Tryptophan, the largest amino acid, stands out on one face of a nucleotide kinase from Hymenobacter. It occurs there on both a strand and a helix, among small alanines and glycines. This protein, possibly one domain of the full enzyme, is the target for a 77-residue minibinder.

Target sequence: MVIHLLSGPIRSGKTTRLRRWAAGRPDVAGLLMPTDAHGRRYFLDMATGLQWPASARPGQWPVVSIGRFQFAPAAFGWANAALSGAAEAPPAWLVVDEIGPLELRGAGLAPALRQLLEAETRPQHLVLVVRAALVEQVMQHFGLARWPVVPFREQR

Starting binder: MDGEFEIIINSDKSVKFKMTTKPSENPSDPDAPDYVLIETTITRGDGTVTTSKSQIPENQGPEIYDHYREQKEKVER

The predicted pose of the binder on its target:
């Protein structure tokens, strides 16, 4: 397995790059976290096209906070289930968007990512979206140095 | 919230979700709640079938069940 890190500043268009790169590729699966026209985050299962509007509804409690965004806890339950489904019979390319502070605490997408990394069968290529400031911590936390790690590049 | 959903994406691809409520795996710990096991099965047009498992806290089951129902209606309309 080769790990491809897609890192950069917040709002550097990483999700849009991944969607464009994945378009028309039958060998790509995974989980994206795009933003809708109203600025609300949602999870997108690339294999099925199914979506979960991740933002907490007004008055919903408890919530999961990531910066300014408040998410419904059940959205992460769904996201982990979707990512685990894509990882069990792995495509050539598996995408995980994004690994950040929640995952460094063992929450967010960490359960599904850890299950993937510990599985006997893994994708040929794993694309991880990681903020530049967190790359070293993420590599150490998940033991990513066990595999070759390269910068993500749109290949044709 | 026990149940089963199948969502037909097209004539040759489907996703099935089986939700099964399970008792806590550490029942002596009062902070270890019951959970829902989600088994996801993807059937692809080439005949490939994959199955995976995930767990959620029991209190998230109803919201996730309703979400699968809404997605089924949206995709299959």
């Amino acid at each position: 397995m080769v790990i491809h890190l897609l890192s950069g500043p917040i709002r550097s268009g990483k999700t849009t790059r991944l969607r464009r790169w994945a378009a028309g590729r039958p060998d790509v699966a995974g989980l994206l976290m795009p933003t809708d026209a109203h600025g609300r985050r949602y999870f997108l299962d690339m294999a099925t096209g199914l979506q979960w509007p991740a933002s907490a509804r007004p008055g919903q409690w408890p919530v999961v906070s990531i910066g300014r965004f408040q998410f419904a806890p059940a959205a992460f339950g769904w996201a982990n289930a979707a990512l685990s489904g894509a990882a069990e019979a792995p495509p050539a390319w598996l995408v995980v968007d994004e690994i950040g502070p929640l995952e460094l605490r063992g929450a967010g997408l960490a359960p599904a990512l850890r299950q993937l990394l510990e599985a006997e069968t893994r994708p040929q290529h794993l694309v991880l979206v990681v903020r530049a400031a967190l790359v070293e911590q993420v590599m150490q936390h998940f033991g990513l140095a066990r595999w070759p790690v390269v910068p993500f590049r749109e290949q044709r | 919230m026990d149940g089963e959903f199948e969502i037909i994406i097209n004539s040759d691809k489907s996703v099935k979700f089986k939700m099964t409520t399970k008792p806590s795996e550490n029942p002596s710990d009062p902070d270890a709640p019951d959970y829902v096991l989600i088994e996801t099965t993807i059937t692809r047009g080439d005949g490939t079938v994959t199955t995976s498992k995930s767990q959620i806290p029991e209190n998230q089951g109803p919201e996730i069940y309703d979400h699968y129902r809404e997605q089924k209606e949206k995709v299959e309309r």

Every structure here is predicted, and every verdict on binding is computed from those structures rather than measured. Each mutant is built from, and compared with, the best design so far, called the incumbent. Edits always refer to the binder. The first incumbent is the starting design, which has no reliable predicted placement on the target.

## Mutant 1: strand and helix

Q: What does I7D+E63Q do, adding a charge to the binder's first strand and removing one from its helix?

A: It ranks worse. Neither this mutant nor the starting design docks convincingly, so there are no contacts to explain the difference. Both edits are dropped.

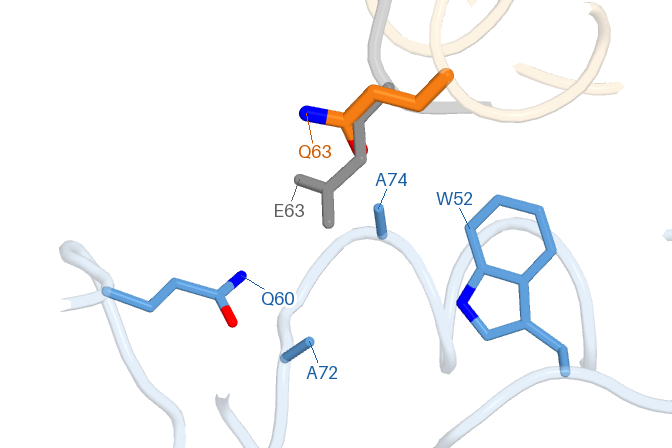
E63Q near target W52, Q60, A72 and A74, with the old side chain gray, the new one orange and target residues blue. Throughout, dashed lines are the polar contacts of just the one model drawn; the text goes by what most predictions agree on, which may be fewer bonds.

## Mutant 2: loop and helix

Q: How does S11E+Q60F fare, with an acid in a loop and an aromatic ring on the helix?

A: Computed binding goes up sharply, and a well-defined complex appears. Binder F60 rests on P73, A74 and G77 of the target's helix, while binder E11 finds no lasting partner. Such small residues leave a shallow, nonpolar surface that should suit a flat ring better than glutamine's polar amide. F60 is thus the likelier cause, though the edits are not tested separately. Both enter the incumbent.

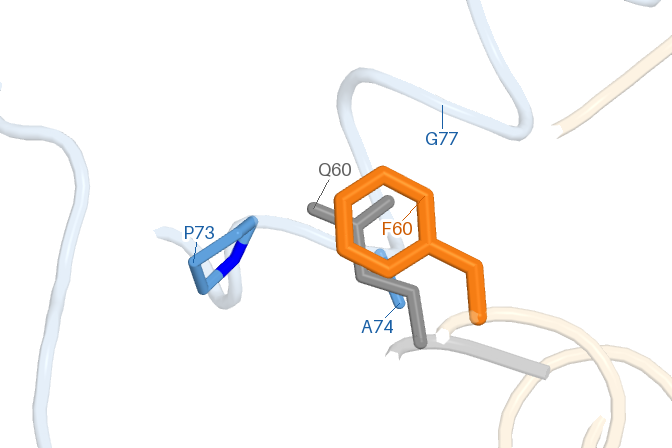
Q60F with target P73, A74 and G77.

## Mutant 3: along the helix

Q: What follows from N59K+H67Y, which puts a lysine and a larger ring on the binder's helix?

A: This mutant ranks better, and both edits are kept. Binder position 59 stays clear of the target before and after. Binder H67 hydrogen-bonds to the backbone of target Q51 and leans on target W52. Y67 keeps these contacts and also packs against target Q51 and W78, so its longer reach plausibly helps.

Some contacts go: binder I7 loosens from target L50, binder E63 leaves target W52, and binder Q71 loses its hydrogen bond to the target's Q51 backbone.

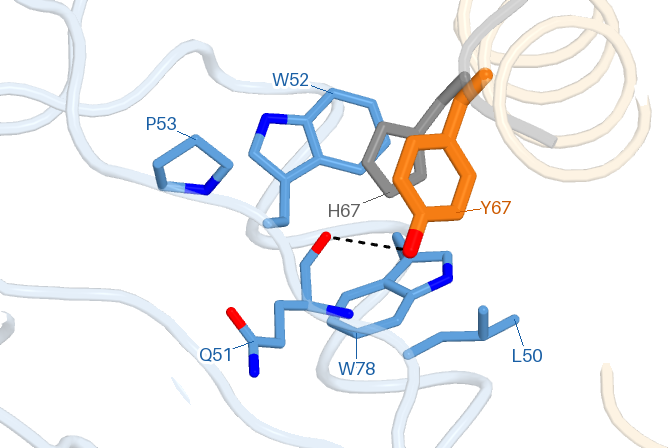
H67Y among target L50, Q51, W52, P53 and W78.

## Mutant 4: two asparagines

Q: What happens with I42N+F60N, in the third strand and the helix?

A: Computed binding drops steeply, and the binder no longer docks reliably. In the incumbent, I42 packs against target A47 and F60 covers target P73, A74 and G77. A small polar amide is probably a poor match for either nonpolar surface, but the two losses cannot be told apart. The incumbent stays.

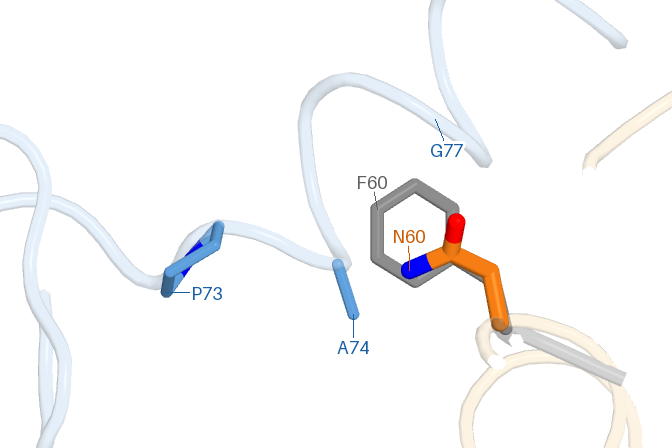
F60N beside target P73, A74 and G77.

## Mutant 5: moving a ring

Q: Where does F17L+I56Y rank, taking a ring from the second strand and adding one to the fourth?

A: It ranks far worse and is set aside, with no dependable placement. Binder F17 lies against target L50, and binder I56 only grazes target G77 and A81. Leucine may cover L50 less well, or tyrosine may be too bulky so near the target's helix.

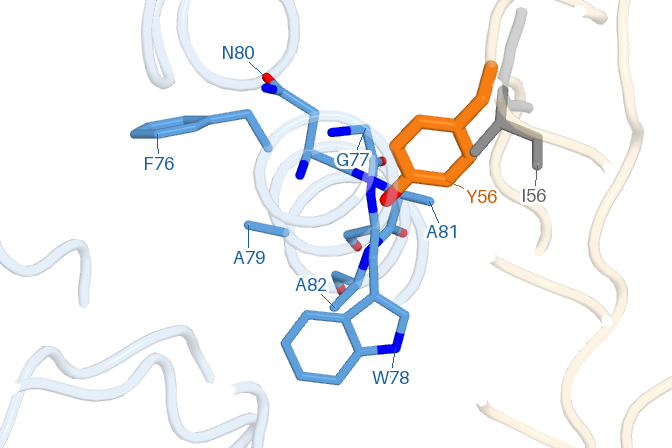
I56Y overlaid on the earlier design's pose, near target G77, W78, N80 and A81.

## Mutant 6: two tryptophans

Q: How does the target respond to I42W+S54W, in the third and fourth strands?

A: Computed binding goes down heavily, and the pose becomes uncertain. Binder S54 nestles against target A81 and hydrogen-bonds to its backbone. Tryptophan removes that hydroxyl and probably cannot fit the same space. It may also be too large where binder I42 meets target A47. Neither edit is kept.

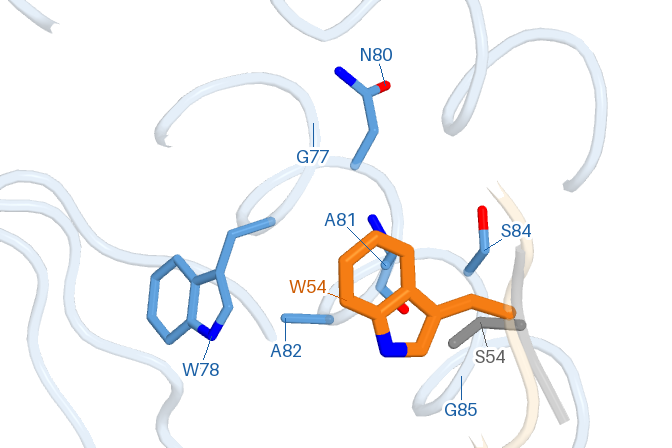
S54W overlaid on the earlier design's pose, near target N80, A81, S84 and G85.

## Mutant 7: second and fourth strands

Q: What comes of K13F+I56V, swapping a charge for a ring and trimming an isoleucine?

A: The mutant ranks far below the incumbent and has no trustworthy pose. Binder K13 hydrogen-bonds to the backbone of target A47, which a phenylalanine side chain cannot do. That is a plausible cause, although shortening binder I56 could also remove its light touch on target G77 and A81. The incumbent stands.

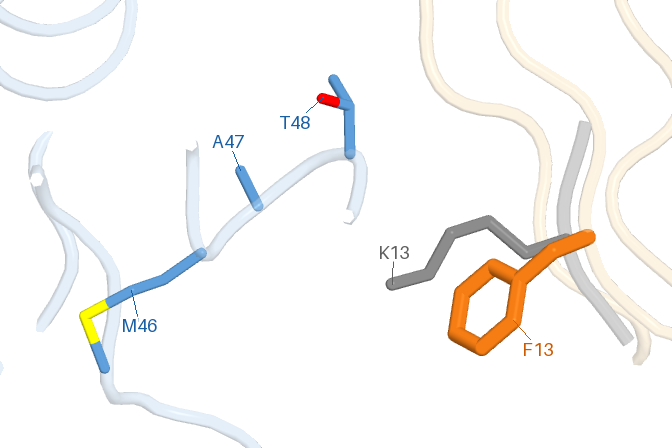
K13F overlaid on the earlier design's pose, beside target M46, A47 and T48.

## Mutant 8: valine and methionine

Q: What is the effect of I42V+Y67M, a shorter side chain in the third strand and a flexible one on the helix?

A: Computed binding falls a long way, although the binder still docks. Binder M67 packs on target W52 but gives up tyrosine's contacts with target Q51 and W78, including the backbone hydrogen bond. Binder V42 merely brushes target T48, where I42 sat against A47.

Binder I64 also leaves target W52. New packing by binder F17 and Y68 on W52, and by binder I7 on target L50, does not compensate. Position 67 seems to favor a ring that can hydrogen-bond, though I42V may share the blame. Both edits are discarded.

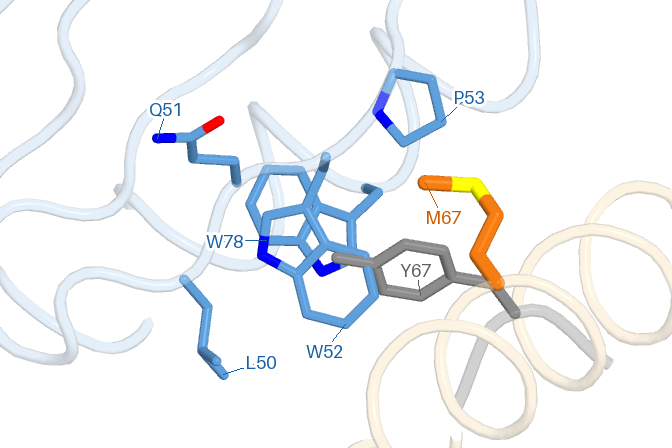
Y67M among target L50, Q51, W52, P53 and W78.

## Mutant 9: first and fourth strands

Q: How does I9Y+K53H compare, with a ring added to each of these strands?

A: It ranks worse, so the incumbent remains. Binder I9 only skims target T48 and L50, whereas Y9 packs on T48 and hydrogen-bonds to its backbone. Binder H53 keeps the hydrogen bond to target E88, which uses the binder's main chain. Binder F17 gains target T48, and binder Y67 and Y68 gain target L50.

These contacts do not explain the decline. Losing lysine's positive charge near acidic E88 is one possibility.

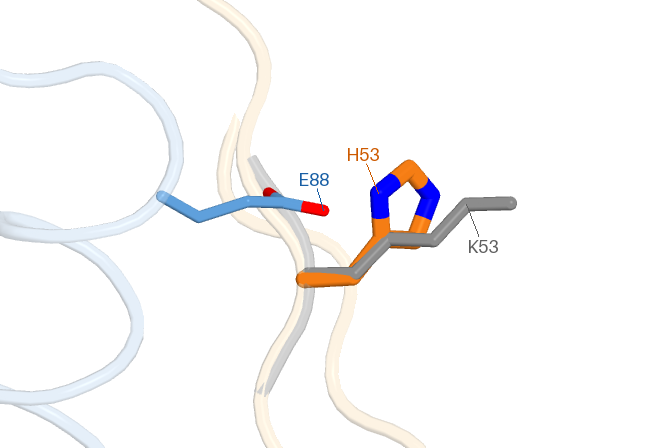
K53H next to target E88.

## Mutant 10: asparagine and histidine

Q: What does F60N+Y67H do to the binder's helix?

A: Computed binding goes down sharply, leaving no clear pose, and the mutant is rejected. Histidine at binder position 67 was compatible with docking in mutant 2. Suspicion therefore falls mainly on N60, which lacks phenylalanine's broad face for target P73, A74 and G77.

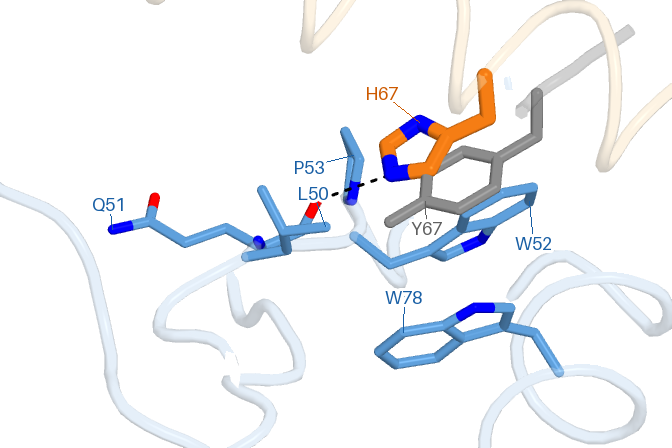
Y67H with target L50, Q51, W52, P53 and W78.

## Mutant 11: histidine and leucine

Q: How does I7H+F60L fare, making the first strand more polar while keeping position 60 hydrophobic?

A: It ranks far worse, without a settled placement, and is not carried forward. Binder I7 has only a glancing contact with target L50, whereas F60 sits firmly on the target's helix. Branched leucine may be unable to cover that surface as a ring does, though H7 could also disturb the binder's sheet.

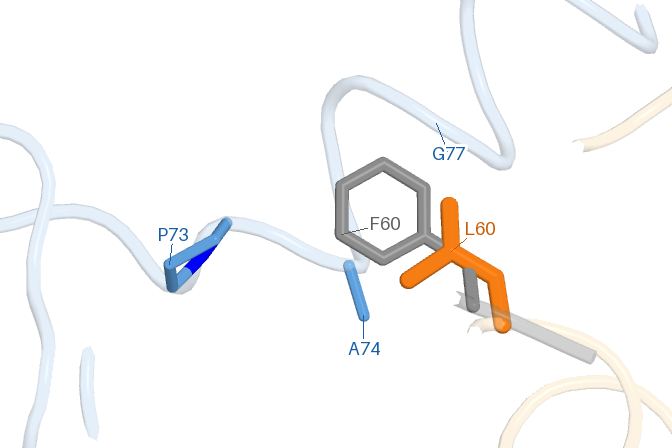
F60L against target P73, A74 and G77.

## Mutant 12: leucine and glutamine

Q: What about F60L+E63Q, about one helical turn apart?

A: A large fall in computed binding leaves the incumbent in place, and the docking is again unreliable. Binder F60 and E63 both touch target A74, so these edits alter the same patch. The repeat with leucine suggests that hydrophobicity alone is not enough at 60, but E63Q also featured in the lower-ranked mutant 1.

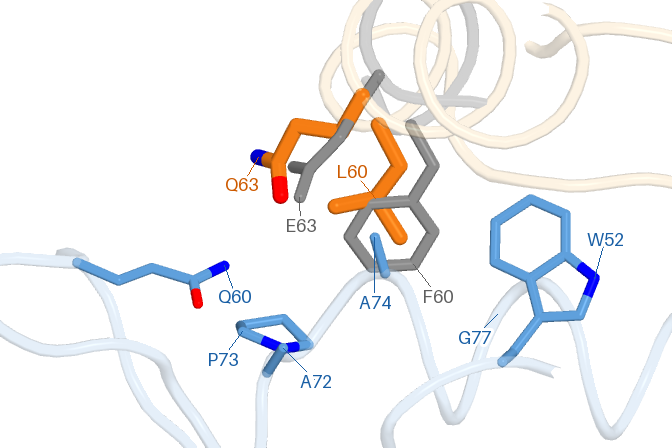
F60L+E63Q near target W52, P73, A74 and G77.

## Mutant 13: leucine and glutamate

Q: What results from Q55L+F60E, making the fourth strand more hydrophobic and the helix more acidic?

A: The pair ranks much worse and is dropped, with no convincing complex. Binder Q55 makes only slight contact with target A81. E60 looks the costlier edit, since target P73, A74 and G77 offer no positive charge to offset burying a carboxylate.

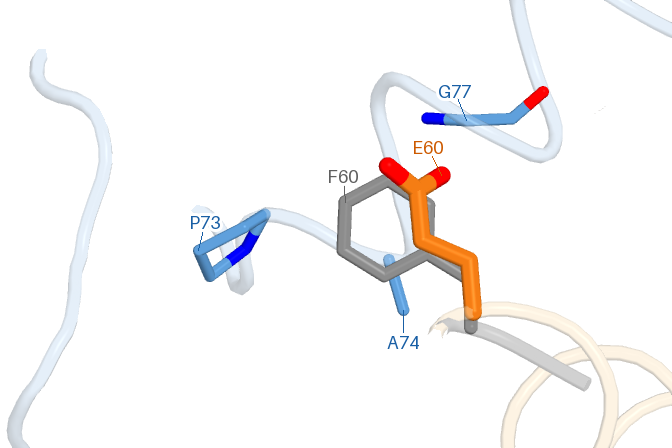
F60E overlaid on the earlier design's pose, beside target P73, A74 and G77.

## Mutant 14: valine and lysine

Q: Where does F60V+E63K land, with a smaller side chain and a reversed charge on the helix?

A: It lands far below the incumbent in computed binding and loses its defined pose. Valine is probably too short to span target P73, A74 and G77, and it favors helices less than phenylalanine does. Binder K63 may also disturb the contact with target A74. Neither edit survives.

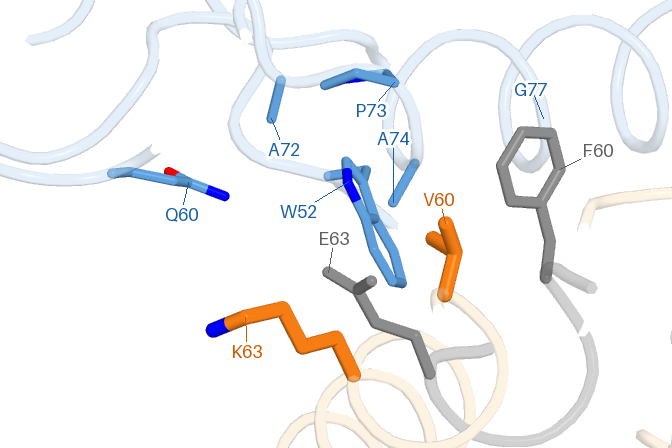
F60V+E63K near target W52, P73, A74 and G77.

## Mutant 15: methionine and glycine

Q: What happens under T51M+E63G, lengthening a fourth-strand side chain and deleting one from the helix?

A: This mutant ranks far worse and cannot be placed with confidence, even with F60 intact. Glycine removes the side chain that packs on target A74 and may loosen the binder's helix. Methionine could crowd target E88 and A89, which binder T51 just reaches. The incumbent is unchanged.

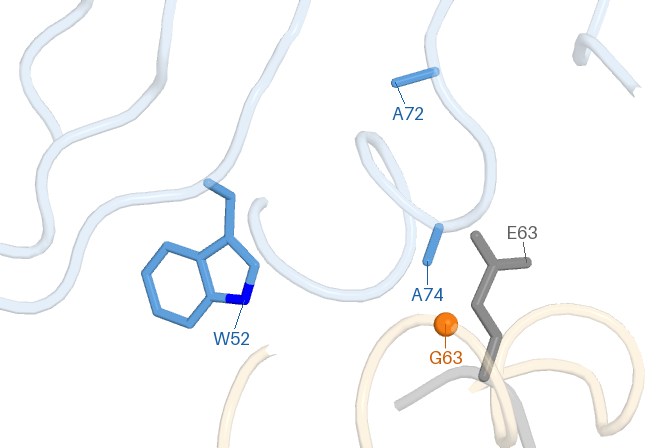
E63G near target W52, A72 and A74.

## Mutant 16: a hydroxyl and a methyl

Q: How does F17Y+V75I fare, slightly enlarging side chains in the second strand and the helix?

A: Computed binding goes up, and both edits join the incumbent. Binder Y17 packs on target L50 as F17 did. Binder I75 now brushes L50, whereas V75 had no consistent contact, and binder I42 stops packing on target A47. Fuller coverage of L50 may help, but these small shifts do not clearly explain the gain.

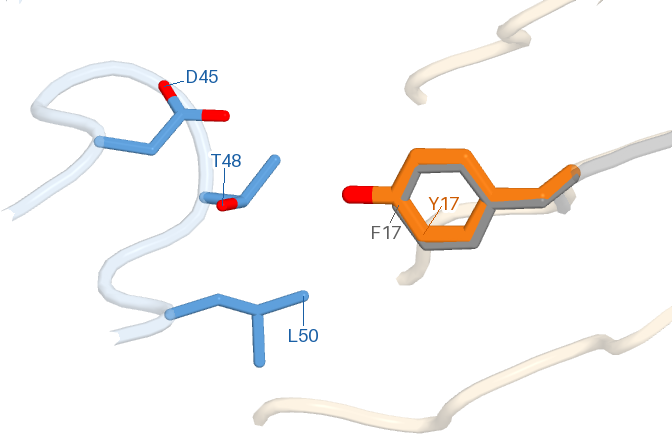
F17Y with target D45, T48 and L50.

## What this target wants

The best design overall is mutant 16, carrying S11E+F17Y+N59K+Q60F+H67Y+V75I. It ranks far better than the start and has a confidently predicted interface.

Final binder: MDGEFEIIINEDKSVKYKMTTKPSENPSDPDAPDYVLIETTITRGDGTVTTSKSQIPEKFGPEIYDYYREQKEKIER

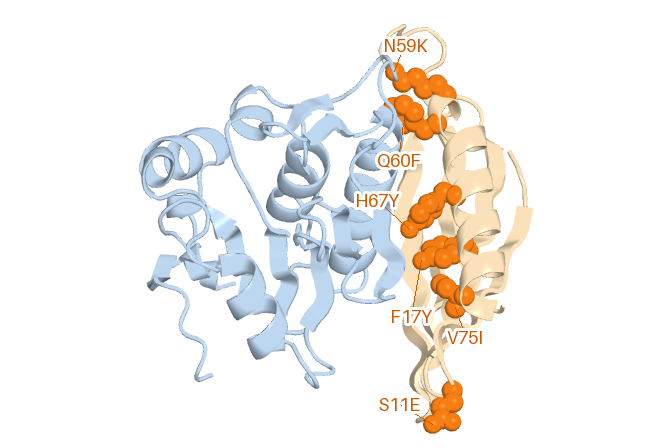
The final complex, with the target pale blue, the binder pale orange and side chains that differ from the start as orange spheres.

The predictions favor a binder helix that presents aromatic rings. Phenylalanine at 60 covers target P73, A74 and G77, with binder E63 alongside on A74. Tyrosine at 67 packs against target W52 and W78 and hydrogen-bonds to the Q51 backbone. Binder I64 supports both tryptophans, and binder Y68 adds to W78.

Around the target's loop and strand, the models favor a ring at binder 17 and the helix's Q71 against L50, binder V15 against T48, and a hydrogen-bond donor such as K13 for the A47 backbone. Along the target's helix, small binder serines at 52 and 54 bond to the backbones of G85 and A81, while the main chain of binder K53 bonds to E88.

The predictions argue against replacing F60 with a polar, charged or aliphatic residue, changing E63, putting methionine at 67, or adding bulk where the fourth strand meets the target's helix. Because every edit comes paired with another, these are inferences, best supported at position 60.